A valine on one of the target's helices is touched by three side chains of the starting binder at once, in a patch where nonpolar residues lie among charged ones. The target is a BON domain-containing protein from an unclassified Algibacter, and the binder is a nanobody, a single antibody domain whose three variable loops are called CDR1, CDR2 and CDR3. Every structure and outcome below is a prediction model's opinion of the interface, not something measured at the bench.

Target sequence: MKTDCQIKQDILDELVFQPNIEENQIGVVVEDGVVMLTGVVDDFSIKVAAKKAVRKVKGVRAVAEDIEIKYGTDYQKTDLEIAKAIVYAFKENTAIPETKIEIEVSDGWVNLSGEVTFPYEKEAAKKATEIILGVKGINNAIVIKPTVNPETIKGKSNLLELEEK

Starting binder sequence: QVQLQESGGGLVQPGGSLRLSCIASGRTSSLDVMGWFRQVPGKERTFVSGIFLEYPVKYYVNSVKGRFTISRDRAKNTVYLQMNSLKPEDTAVYYCAALDFAIDRYYWGQGTQVTVSS

Here is the predicted structure of the unmutated complex.
């Protein structure tokens, strides 16, 4: 069984391996296998990479994070610029059904919603958004609703047969 | 050659609601975004909210998030701003705007006054 000290050291080692993370940006506290990440970073992708690194370490029971994103004043993006970049990224990725995904942007926070058919579509939309410069956070509220084939569901009760709208 | 006409402004008490409308006419097929800006006398016009016309994409200044909702009626070529939980600092002239990305050109309406006071 790993001690909290060993878990912390393994996390720190994994973070050093990440090419876009400076060692001193991320604070790590471990208590009873629960990891708290803290710090201030200048890009959302660094926050994502830090969480991914923690998940590679065995012995971690849960992860809480309180990482703040502060872009430098010279590199701030308007929400229009962020929204345009997301639209372009979605159009360039055929795995993303861009007309089915609703996007809302405010002060660098992005809300994704709508309905898609497959889990990979939801994940592709999230990944395309996470790399957009200026993004401070993402709420991925996309719902996965598999397509219902009416011919396949003959024989259901009247109210349950064609619930798809 | 795009014309924008706002309506729906007025006087309302703090906590109240108003719905602004903007009708676009003329050569509207090239427009990519419509939205709202506001201006307090003596200050620069500032962004409030925008909506993409061909994609389900909306964006808001942080101070109105959760209180204001932008929406579109494609059939009427109209964009709405539903303003709830209005505060005195929301008092301004509200301008409808449209943006054509290809030529980087903004079009503006005449403005409608919104006043929030007790």
């Amino acid at each position: 069984m790993k001690t909290d000290c060993q878990i912390k050291q393994d996390i720190l080692d994994e973070l050093v391996f990440q090419p876009n993370i400076e060692e001193n940006q991320i604070g790590v506290v471990v208590e009873d296998g629960v990891v708290m990440l803290t710090g201030v970073v200048d890009d959302f992708s660094i926050k994502v990479a830090a969480k991914k690194a923690v998940r590679k370490v065995k012995g971690v029971r849960a992860v809480a994070e309180d990482i703040e994103i502060k872009y430098g004043t010279d590199y701030q993006k308007t929400d229009l610029e962020i929204a345009k970049a997301i639209v372009y990224a979605f159009k360039e990725n055929t795995a993303i059904p861009e007309t089915k995904i609703e996007i809302e942007v405010s002060d660098g926070w992005v809300n994704l919603s709508g309905e898609v058919t497959f889990p990979y579509e939801k994940e592709a939309a999230k990944k395309a958004t996470e790399i957009i410069l200026g993004v401070k956070g993402i709420n991925n509220a996309i719902v996965i609703k598999p397509t219902v084939n009416p011919e396949t569901i003959k024989g259901k009760s009247n109210l349950l047969e064609l619930e798809e709208k | 050659q795009v014309q924008l006409q706002e309506s729906g402004g007025g006087l309302v008490q703090p906590g109240g609601s108003l719905r602004l409308s903007c009708i676009a006419s003329g050569r509207t097929s090239s427009l990519d975004v419509m939205g709202w800006f506001r201006q307090v006398p003596g200050k620069e016009r500032t962004f409030v909210s925008g909506i993409f016309l061909e994609y389900p994409v909306k964006y808001y200044v942080n101070s109105v998030k959760g209180r204001f909702t932008i929406s579109r009626d494609r059939a009427k070529n109209t964009v709405y701003l539903q303003m709830n939980s209005l505060k005195p600092e929301d008092t301004a002239v509200y301008y409808c705007a449209a943006l054509d990305f290809a030529i980087d050109r903004y079009y503006w309406g005449q403005g409608t006054q919104v006043t929030v006071s007790s």

Residues are numbered sequentially along each chain. The valine is the target's V87. Its helix also offers L80, A83, K84 and K91, with D79 at one end. Beside it run strands carrying I101, E102, I103, E104, V105 and S106. In the starting model, CDR2 does most of the work: the binder's F52 covers L80, A83, K84 and V87, while its backbone at P56, K58 and Y60 hydrogen-bonds along the strand at I103 and V105. F101 in CDR3 adds contacts with L80 and K84.

## Trial 1: Y55S, K58L, L99D

What happens when two CDR2 residues and one CDR3 residue change together? In the starting design, Y55 packs against the target's V87, K58 makes backbone hydrogen bonds with I103 and V105, and L99 only grazes L80.

Result: Predicted affinity decreases sharply, and the starting design remains the current lead. The model finds no placement it trusts, so the new contacts can't be read. Serine offers V87 far less surface than tyrosine, and aspartate puts a charge near a leucine; either may contribute, but the trial can't separate the three mutations.

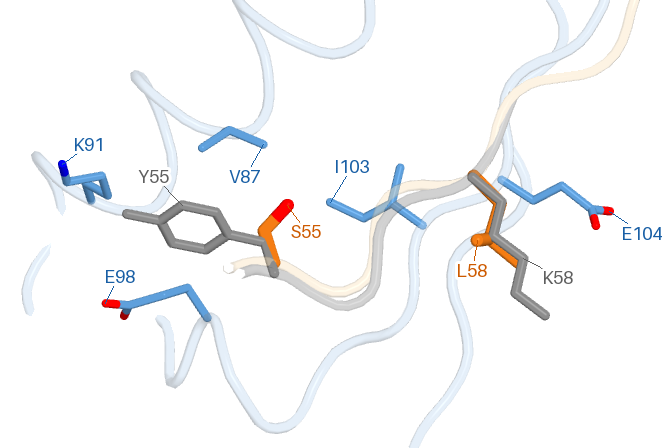
Y55S and K58L laid onto the earlier design's pose, with the old side chains gray, the new ones orange, and the target's V87, K91, E98, I103 and E104 blue. Dashes in these pictures mark polar contacts in a single prediction; the text counts only contacts that most of the models share.

## Trial 2: F52N

Can a small polar side chain stand in for the CDR2 phenylalanine? F52 lies across the target's L80, A83, K84 and V87, the broadest contact any single binder side chain makes here.

Result: The variant scores far below the current lead in the prediction, which stays unchanged. The modelled complex is no longer reliable enough to assign contacts to N52. The likely reason is that asparagine is smaller and polar, a poor replacement for an aromatic ring over a largely nonpolar patch.

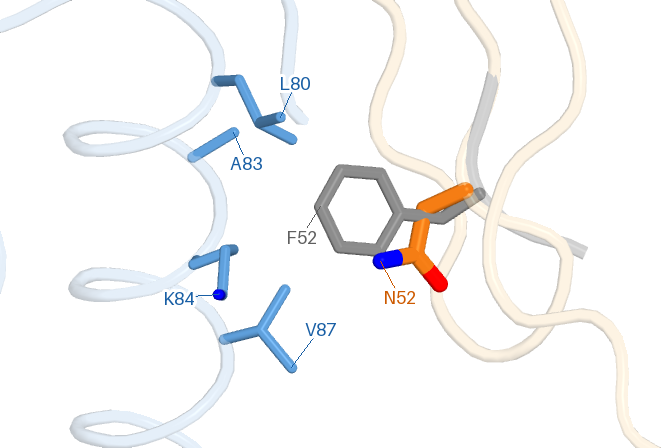
F52N laid onto the earlier design's pose, with the target's L80, A83, K84 and V87.

## Trial 3: P56N

Does position 56 tolerate asparagine? P56, in CDR2, packs on the target's E102, and its backbone hydrogen-bonds with the backbone of I103.

Result: The predicted effect is strongly negative, and the mutation isn't carried forward. No dependable position emerges for N56. One possible reason is that asparagine gives up proline's nonpolar surface without bringing a positive charge to pair with E102.

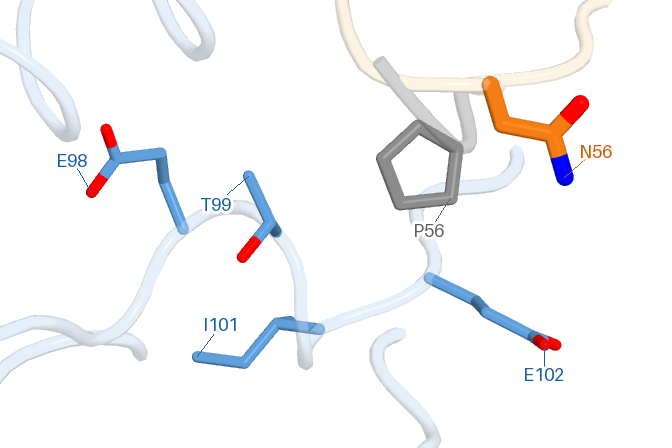
P56N laid onto the earlier design's pose, with the target's E98, T99, I101 and E102.

## Trial 4: Y55T

How does threonine do at position 55 when it is the only mutation? The residue it replaces, Y55, packs on the target's V87.

Result: Predicted affinity again falls a long way, leaving the current lead in place. The contacts of T55 can't be assigned with confidence. Threonine is much shorter than tyrosine, so it probably covers less of V87.

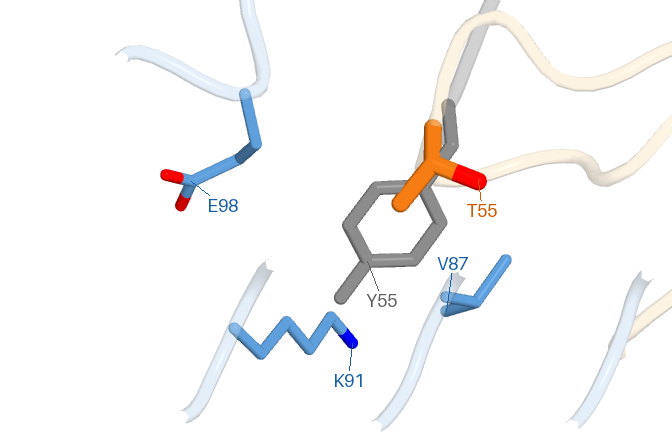
Y55T with the target's V87, K91 and E98.

## Trial 5: F101G

What does the CDR3 phenylalanine contribute? F101 packs on the target's L80 and K84, next to the area covered by F52. Here it becomes glycine, which has no side chain beyond a hydrogen.

Result: The mutant scores far below the current lead by prediction and is set aside. The model loses its confident view of the complex. The simplest inference is that removing the ring takes away nonpolar surface that L80 needs.

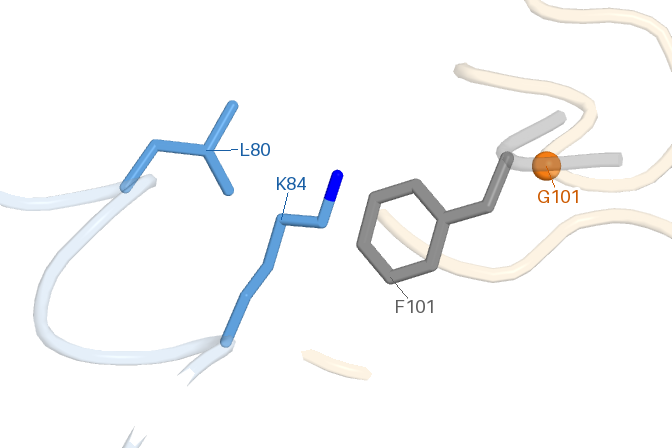
F101G laid onto the earlier design's pose, with the target's L80 and K84.

## Trial 6: V57A

Is a smaller nonpolar residue enough at position 57? V57, in CDR2, touches the target's V87 on the helix and I103 on the strand.

Result: The predicted effect is negative and large, so valine stays. No trustworthy contacts remain for A57. Alanine is still nonpolar, so the likely problem is size: it has less surface to offer V87 and I103.

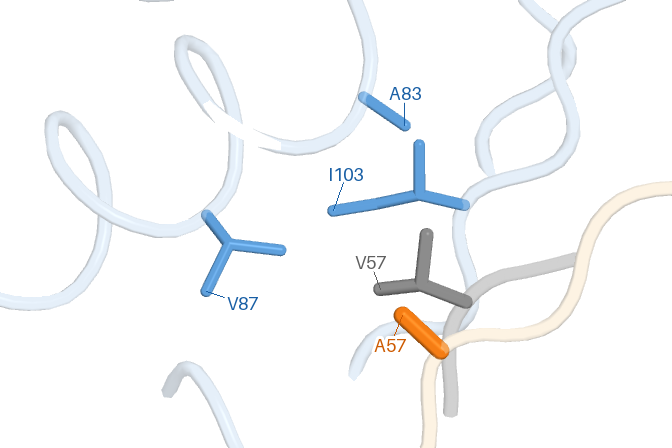
V57A with the target's A83, V87 and I103.

## Trial 7: Y55R, P56R, K58R

Can three arginines in CDR2 make use of the acidic strand? Before the change, Y55 packs on the target's V87, P56 packs on E102 and pairs by backbone with I103, and K58 pairs by backbone with I103 and V105.

Result: Predicted affinity is essentially unchanged, and the current lead is kept. R56 and R58 both form salt bridges with E102, R56 also touches I101, and the backbone hydrogen bonds survive. R55 still packs on V87 but sits close to K91, which is also positive, and the binder's V57 loses V87. The new attraction may be offset by that repulsion and lost packing, though the mutations weren't separated.

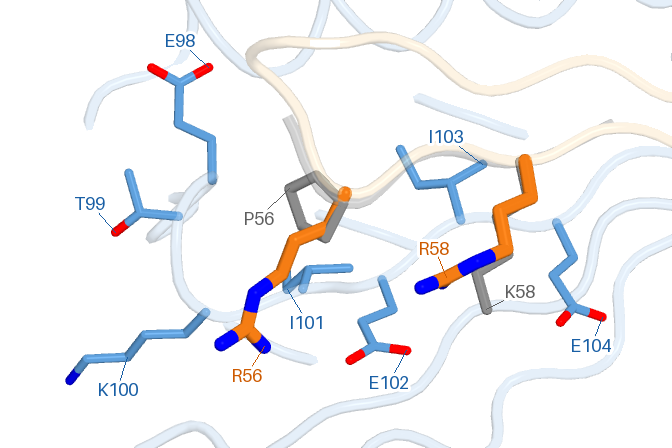
P56R and K58R with the target's E98, T99, K100, I101, E102, I103 and E104.

## Trial 8: Y59L

What if the tyrosine at position 59 becomes leucine? Y59, late in CDR2, packs on the target's D79, L80 and V105.

Result: Predicted affinity increases by a wide margin, and the Y59L design becomes the current lead. L59 touches the same three target residues, while V57 loses V87 and the framework residue N62 loses D107. The contact list therefore doesn't explain the gain. Leucine's fully nonpolar side chain may simply suit L80 and V105 better.

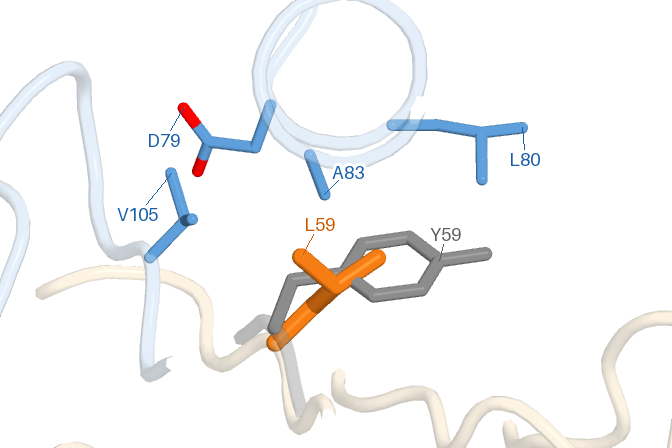
Y59L with the target's D79, L80, A83 and V105.

## Trial 9: L59Y, A102D, D104N

How does the current lead respond when tyrosine returns at position 59 alongside two CDR3 mutations? L59 packs on the target's D79, L80 and V105; A102 and D104 have no steady contact with the target.

Result: The combination scores far below the current lead in the prediction and is dropped. None of the three new residues has a placement the model supports. Losing L59 may be part of the cause, but the two CDR3 mutations could matter too.

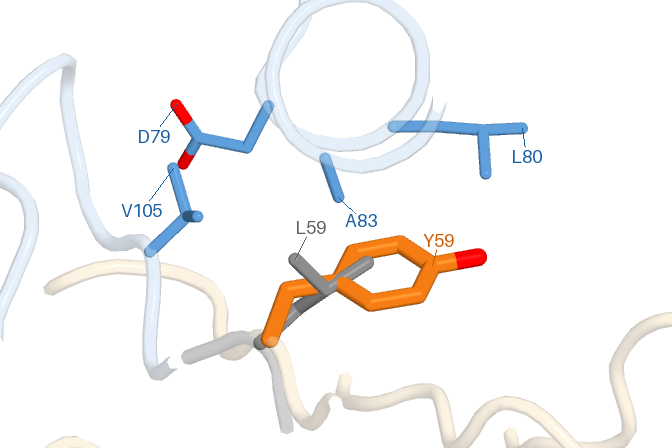
L59Y with the target's D79, L80, A83 and V105.

## Trial 10: F52I, V57S, Y106R

Would a branched nonpolar residue serve at position 52, with V57 and Y106 changed as well? F52 spans the target's L80, A83, K84 and V87, V57 now packs on I103 alone, and Y106 in CDR3 only brushes L80.

Result: A steep drop in predicted affinity follows, and the current lead holds. The contacts become unreadable. Isoleucine lacks the breadth of phenylalanine and serine is polar where V57 is not, so both are plausible contributors, but neither can be blamed alone.

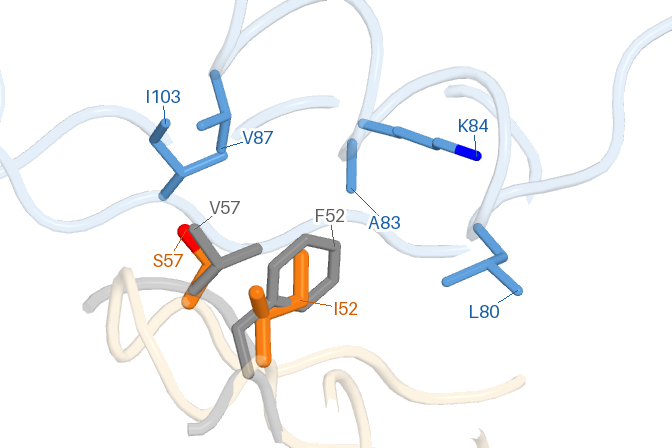
F52I and V57S laid onto the earlier design's pose, with the target's L80, A83, K84, V87 and I103.

## Trial 11: Y55M, P56V, D100S

What do two nonpolar CDR2 replacements and a CDR3 serine do together? In the current lead, Y55 packs on the target's V87 and K91 and hydrogen-bonds to K91. P56 packs on E102 and pairs by backbone with I103, while D100 has no steady contact.

Result: The predicted effect is positive, and all three mutations enter the current lead. M55 packs on V87 and E98, V56 keeps the contacts of P56, and S100 still touches nothing steadily. K58 gains a salt bridge with E102. Methionine's long, nonpolar side chain may suit V87, but this trial doesn't show which mutation helps.

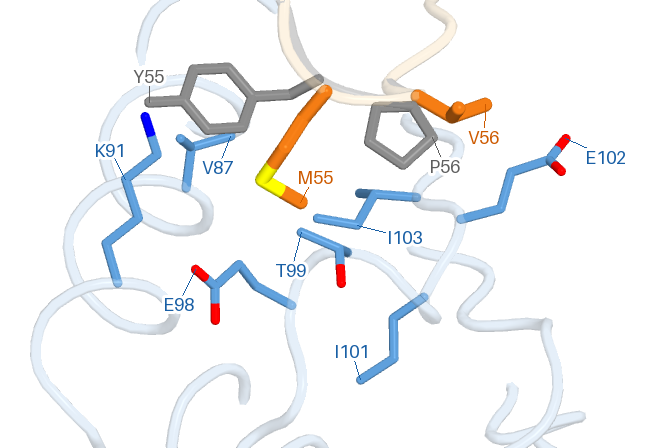
Y55M and P56V with the target's V87, K91, E98, T99, I101, E102 and I103.

## Trial 12: V57F

Is there room for a large aromatic residue at position 57? In the current lead, V57 packs on the target's I103.

Result: Predicted affinity decreases heavily, and valine is retained. F57 has no position the model trusts. Since phenylalanine is nonpolar too, its bulk is the likelier problem.

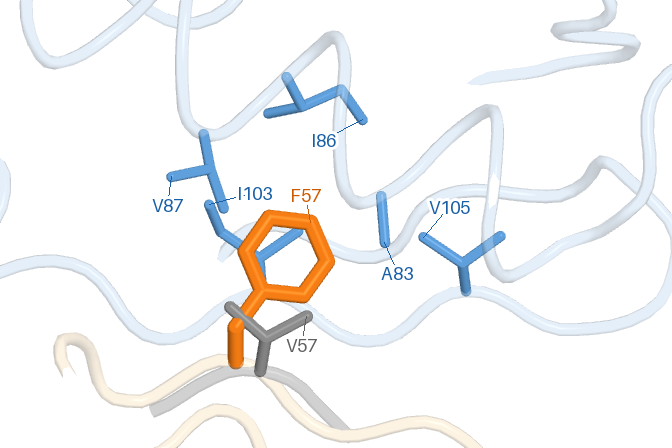
V57F with the target's A83, I86, V87, I103 and V105.

## Trial 13: L59Y

What does tyrosine do at position 59 when nothing else changes? L59 packs on the target's D79, L80 and V105.

Result: This version scores below the current lead in the prediction, a clear loss though not among the largest, and L59 stays. Y59 reaches the same three residues, and V57 even regains V87. The contacts don't account for the drop; as before, leucine's lack of a polar group may be what counts.

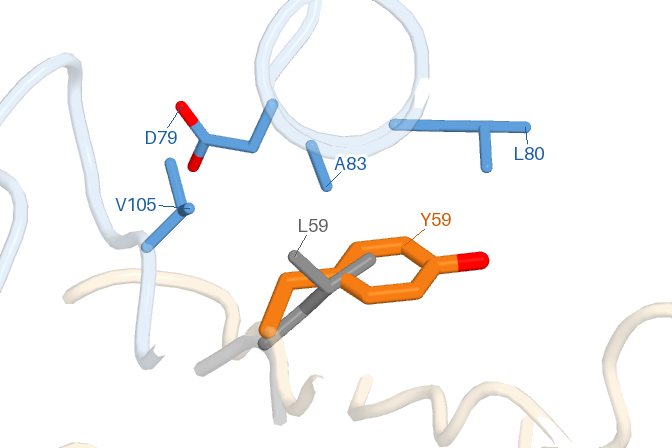
L59Y with the target's D79, L80, A83 and V105.

## Trial 14: M55Y

And tyrosine at position 55, again as a single mutation? M55 packs on the target's V87 and E98.

Result: The predicted effect is strongly negative, so methionine remains. Y55 still packs on V87, and it exchanges E98 for K91. The contacts alone don't explain so large a loss, but the trial does isolate methionine as the better residue here in this background.

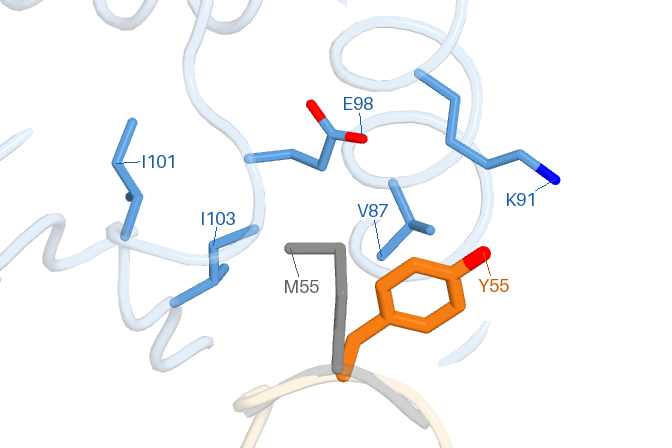
M55Y with the target's V87, K91, E98, I101 and I103.

## Trial 15: V33Y

Can CDR1 take a larger part? V33 barely reaches the target's L80, and tyrosine now replaces it.

Result: Predicted affinity increases, and V33Y joins the current lead. Y33 packs properly on L80, while L59 picks up A83 and gives up V105. The larger aromatic side chain probably covers more of the leucine.

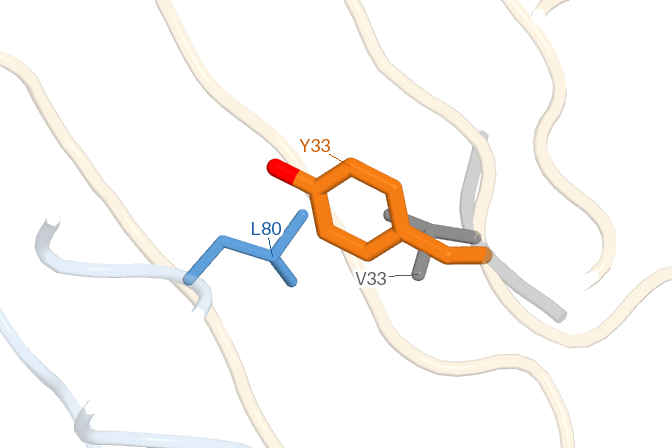
V33Y with the target's L80.

## Trial 16: Y33N, V57D, Y106F

How do changes in all three loops combine? Y33 packs on the target's L80, V57 packs on I103, and Y106 makes only a marginal contact with L80.

Result: The triple mutant scores far below the current lead by prediction and is not kept. No contacts can be assigned reliably. Polar asparagine near L80 and charged aspartate near I103 are both reasonable suspects, though the trial can't tell them apart.

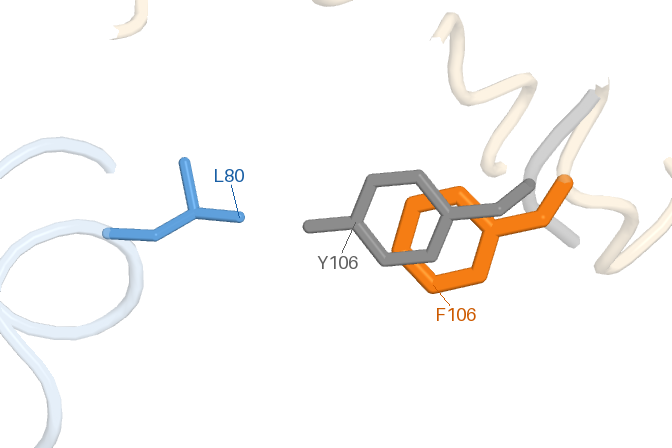
Y106F laid onto the earlier design's pose, with the target's L80.

## Trial 17: Y33F, E54L, V57I

What if three positions all become more nonpolar? Y33 packs on the target's L80, E54 in CDR2 forms a salt bridge with K91, and V57 packs on I103.

Result: Predicted affinity drops by a large amount, and the current lead stands. F33 keeps L80, I57 touches both V87 and I103, and M55 gains F90. Against that, L54 has no steady contact and F101 loses L80. Losing the charge pair with K91 may be costly, but the mutations weren't tested apart.

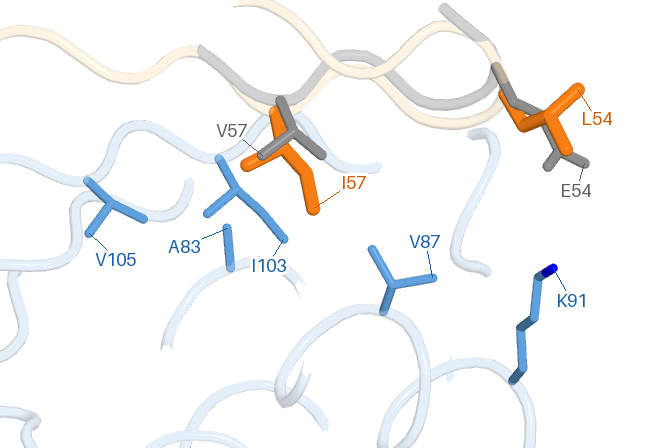
V57I and E54L with the target's A83, V87, K91, I103 and V105.

## Trial 18: K58R

Does arginine improve on lysine at position 58? K58 pairs by backbone with the target's I103 and V105.

Result: The prediction barely moves, and lysine is kept. R58 preserves both backbone pairings and adds a salt bridge with E102. That extra charge pair evidently brings no predicted benefit, perhaps because it lies at a site already held by the backbone.

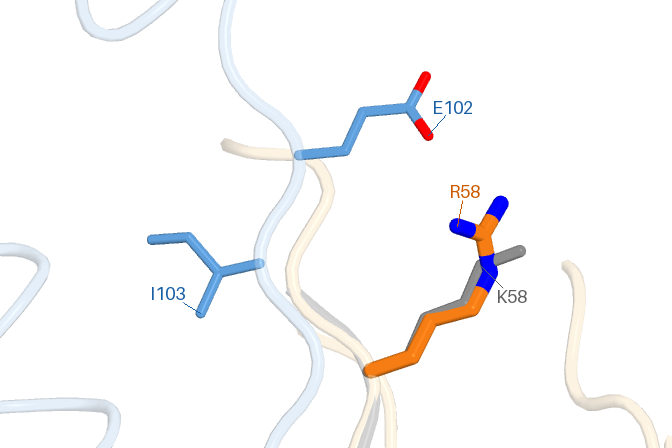
K58R with the target's E102 and I103.

## The best design

The overall best is the current lead from trial 15. It carries V33Y, Y55M, P56V, Y59L and D100S, and its predicted affinity is far above that of the starting design.

Best binder sequence: QVQLQESGGGLVQPGGSLRLSCIASGRTSSLDYMGWFRQVPGKERTFVSGIFLEMVVKLYVNSVKGRFTISRDRAKNTVYLQMNSLKPEDTAVYYCAALSFAIDRYYWGQGTQVTVSS

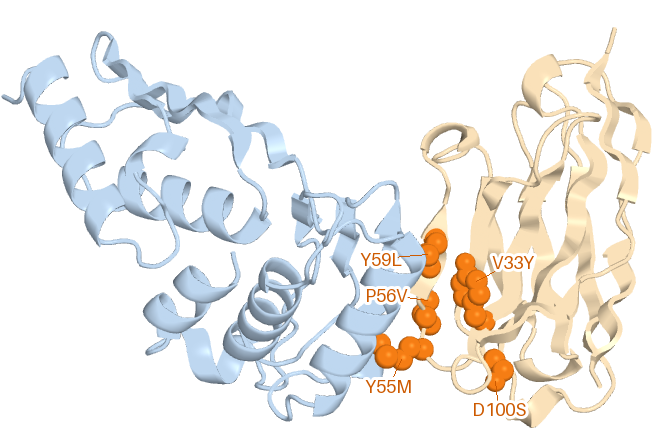
The whole final complex, with the target pale blue, the binder pale orange, and the side chains that differ from the start shown as orange spheres.

## What this target wants from a binder

The predictions favor a nonpolar CDR2 surface laid against the target's helix, with the binder's backbone paired along the neighboring strand. At position 52, phenylalanine covers L80, A83, K84 and V87; asparagine alone fares much worse, and isoleucine does too, though in company. F101 adds a second ring near L80 and K84, and glycine can't replace it.

Position 55 favors a long, nonpolar methionine against V87. Tyrosine and threonine each fall well short as single mutations. Position 57 favors valine: alanine seems too small and phenylalanine too large, while serine, aspartate and isoleucine appear only in losing combinations. Position 59 favors leucine over tyrosine, although their contacts look alike.

At position 33, tyrosine covers L80 better than valine; asparagine and phenylalanine were tried only alongside other mutations. Position 56 accepts valine near E102 but not asparagine, and the separate value of valine is unknown. Position 58 takes lysine or arginine equally well, while leucine was tested only in a losing group. Keeping E54 opposite K91 looks prudent, though its salt bridge was never tested alone.

What to avoid, then, is shrinking the side chains that cover L80 and V87, putting polar groups over that nonpolar patch, or overfilling the space at position 57. Extra positive charge near E102 can form salt bridges, but the predictions show no gain from it. Contact lists are also an incomplete guide: at positions 55 and 59, residues with similar contacts receive clearly different predictions.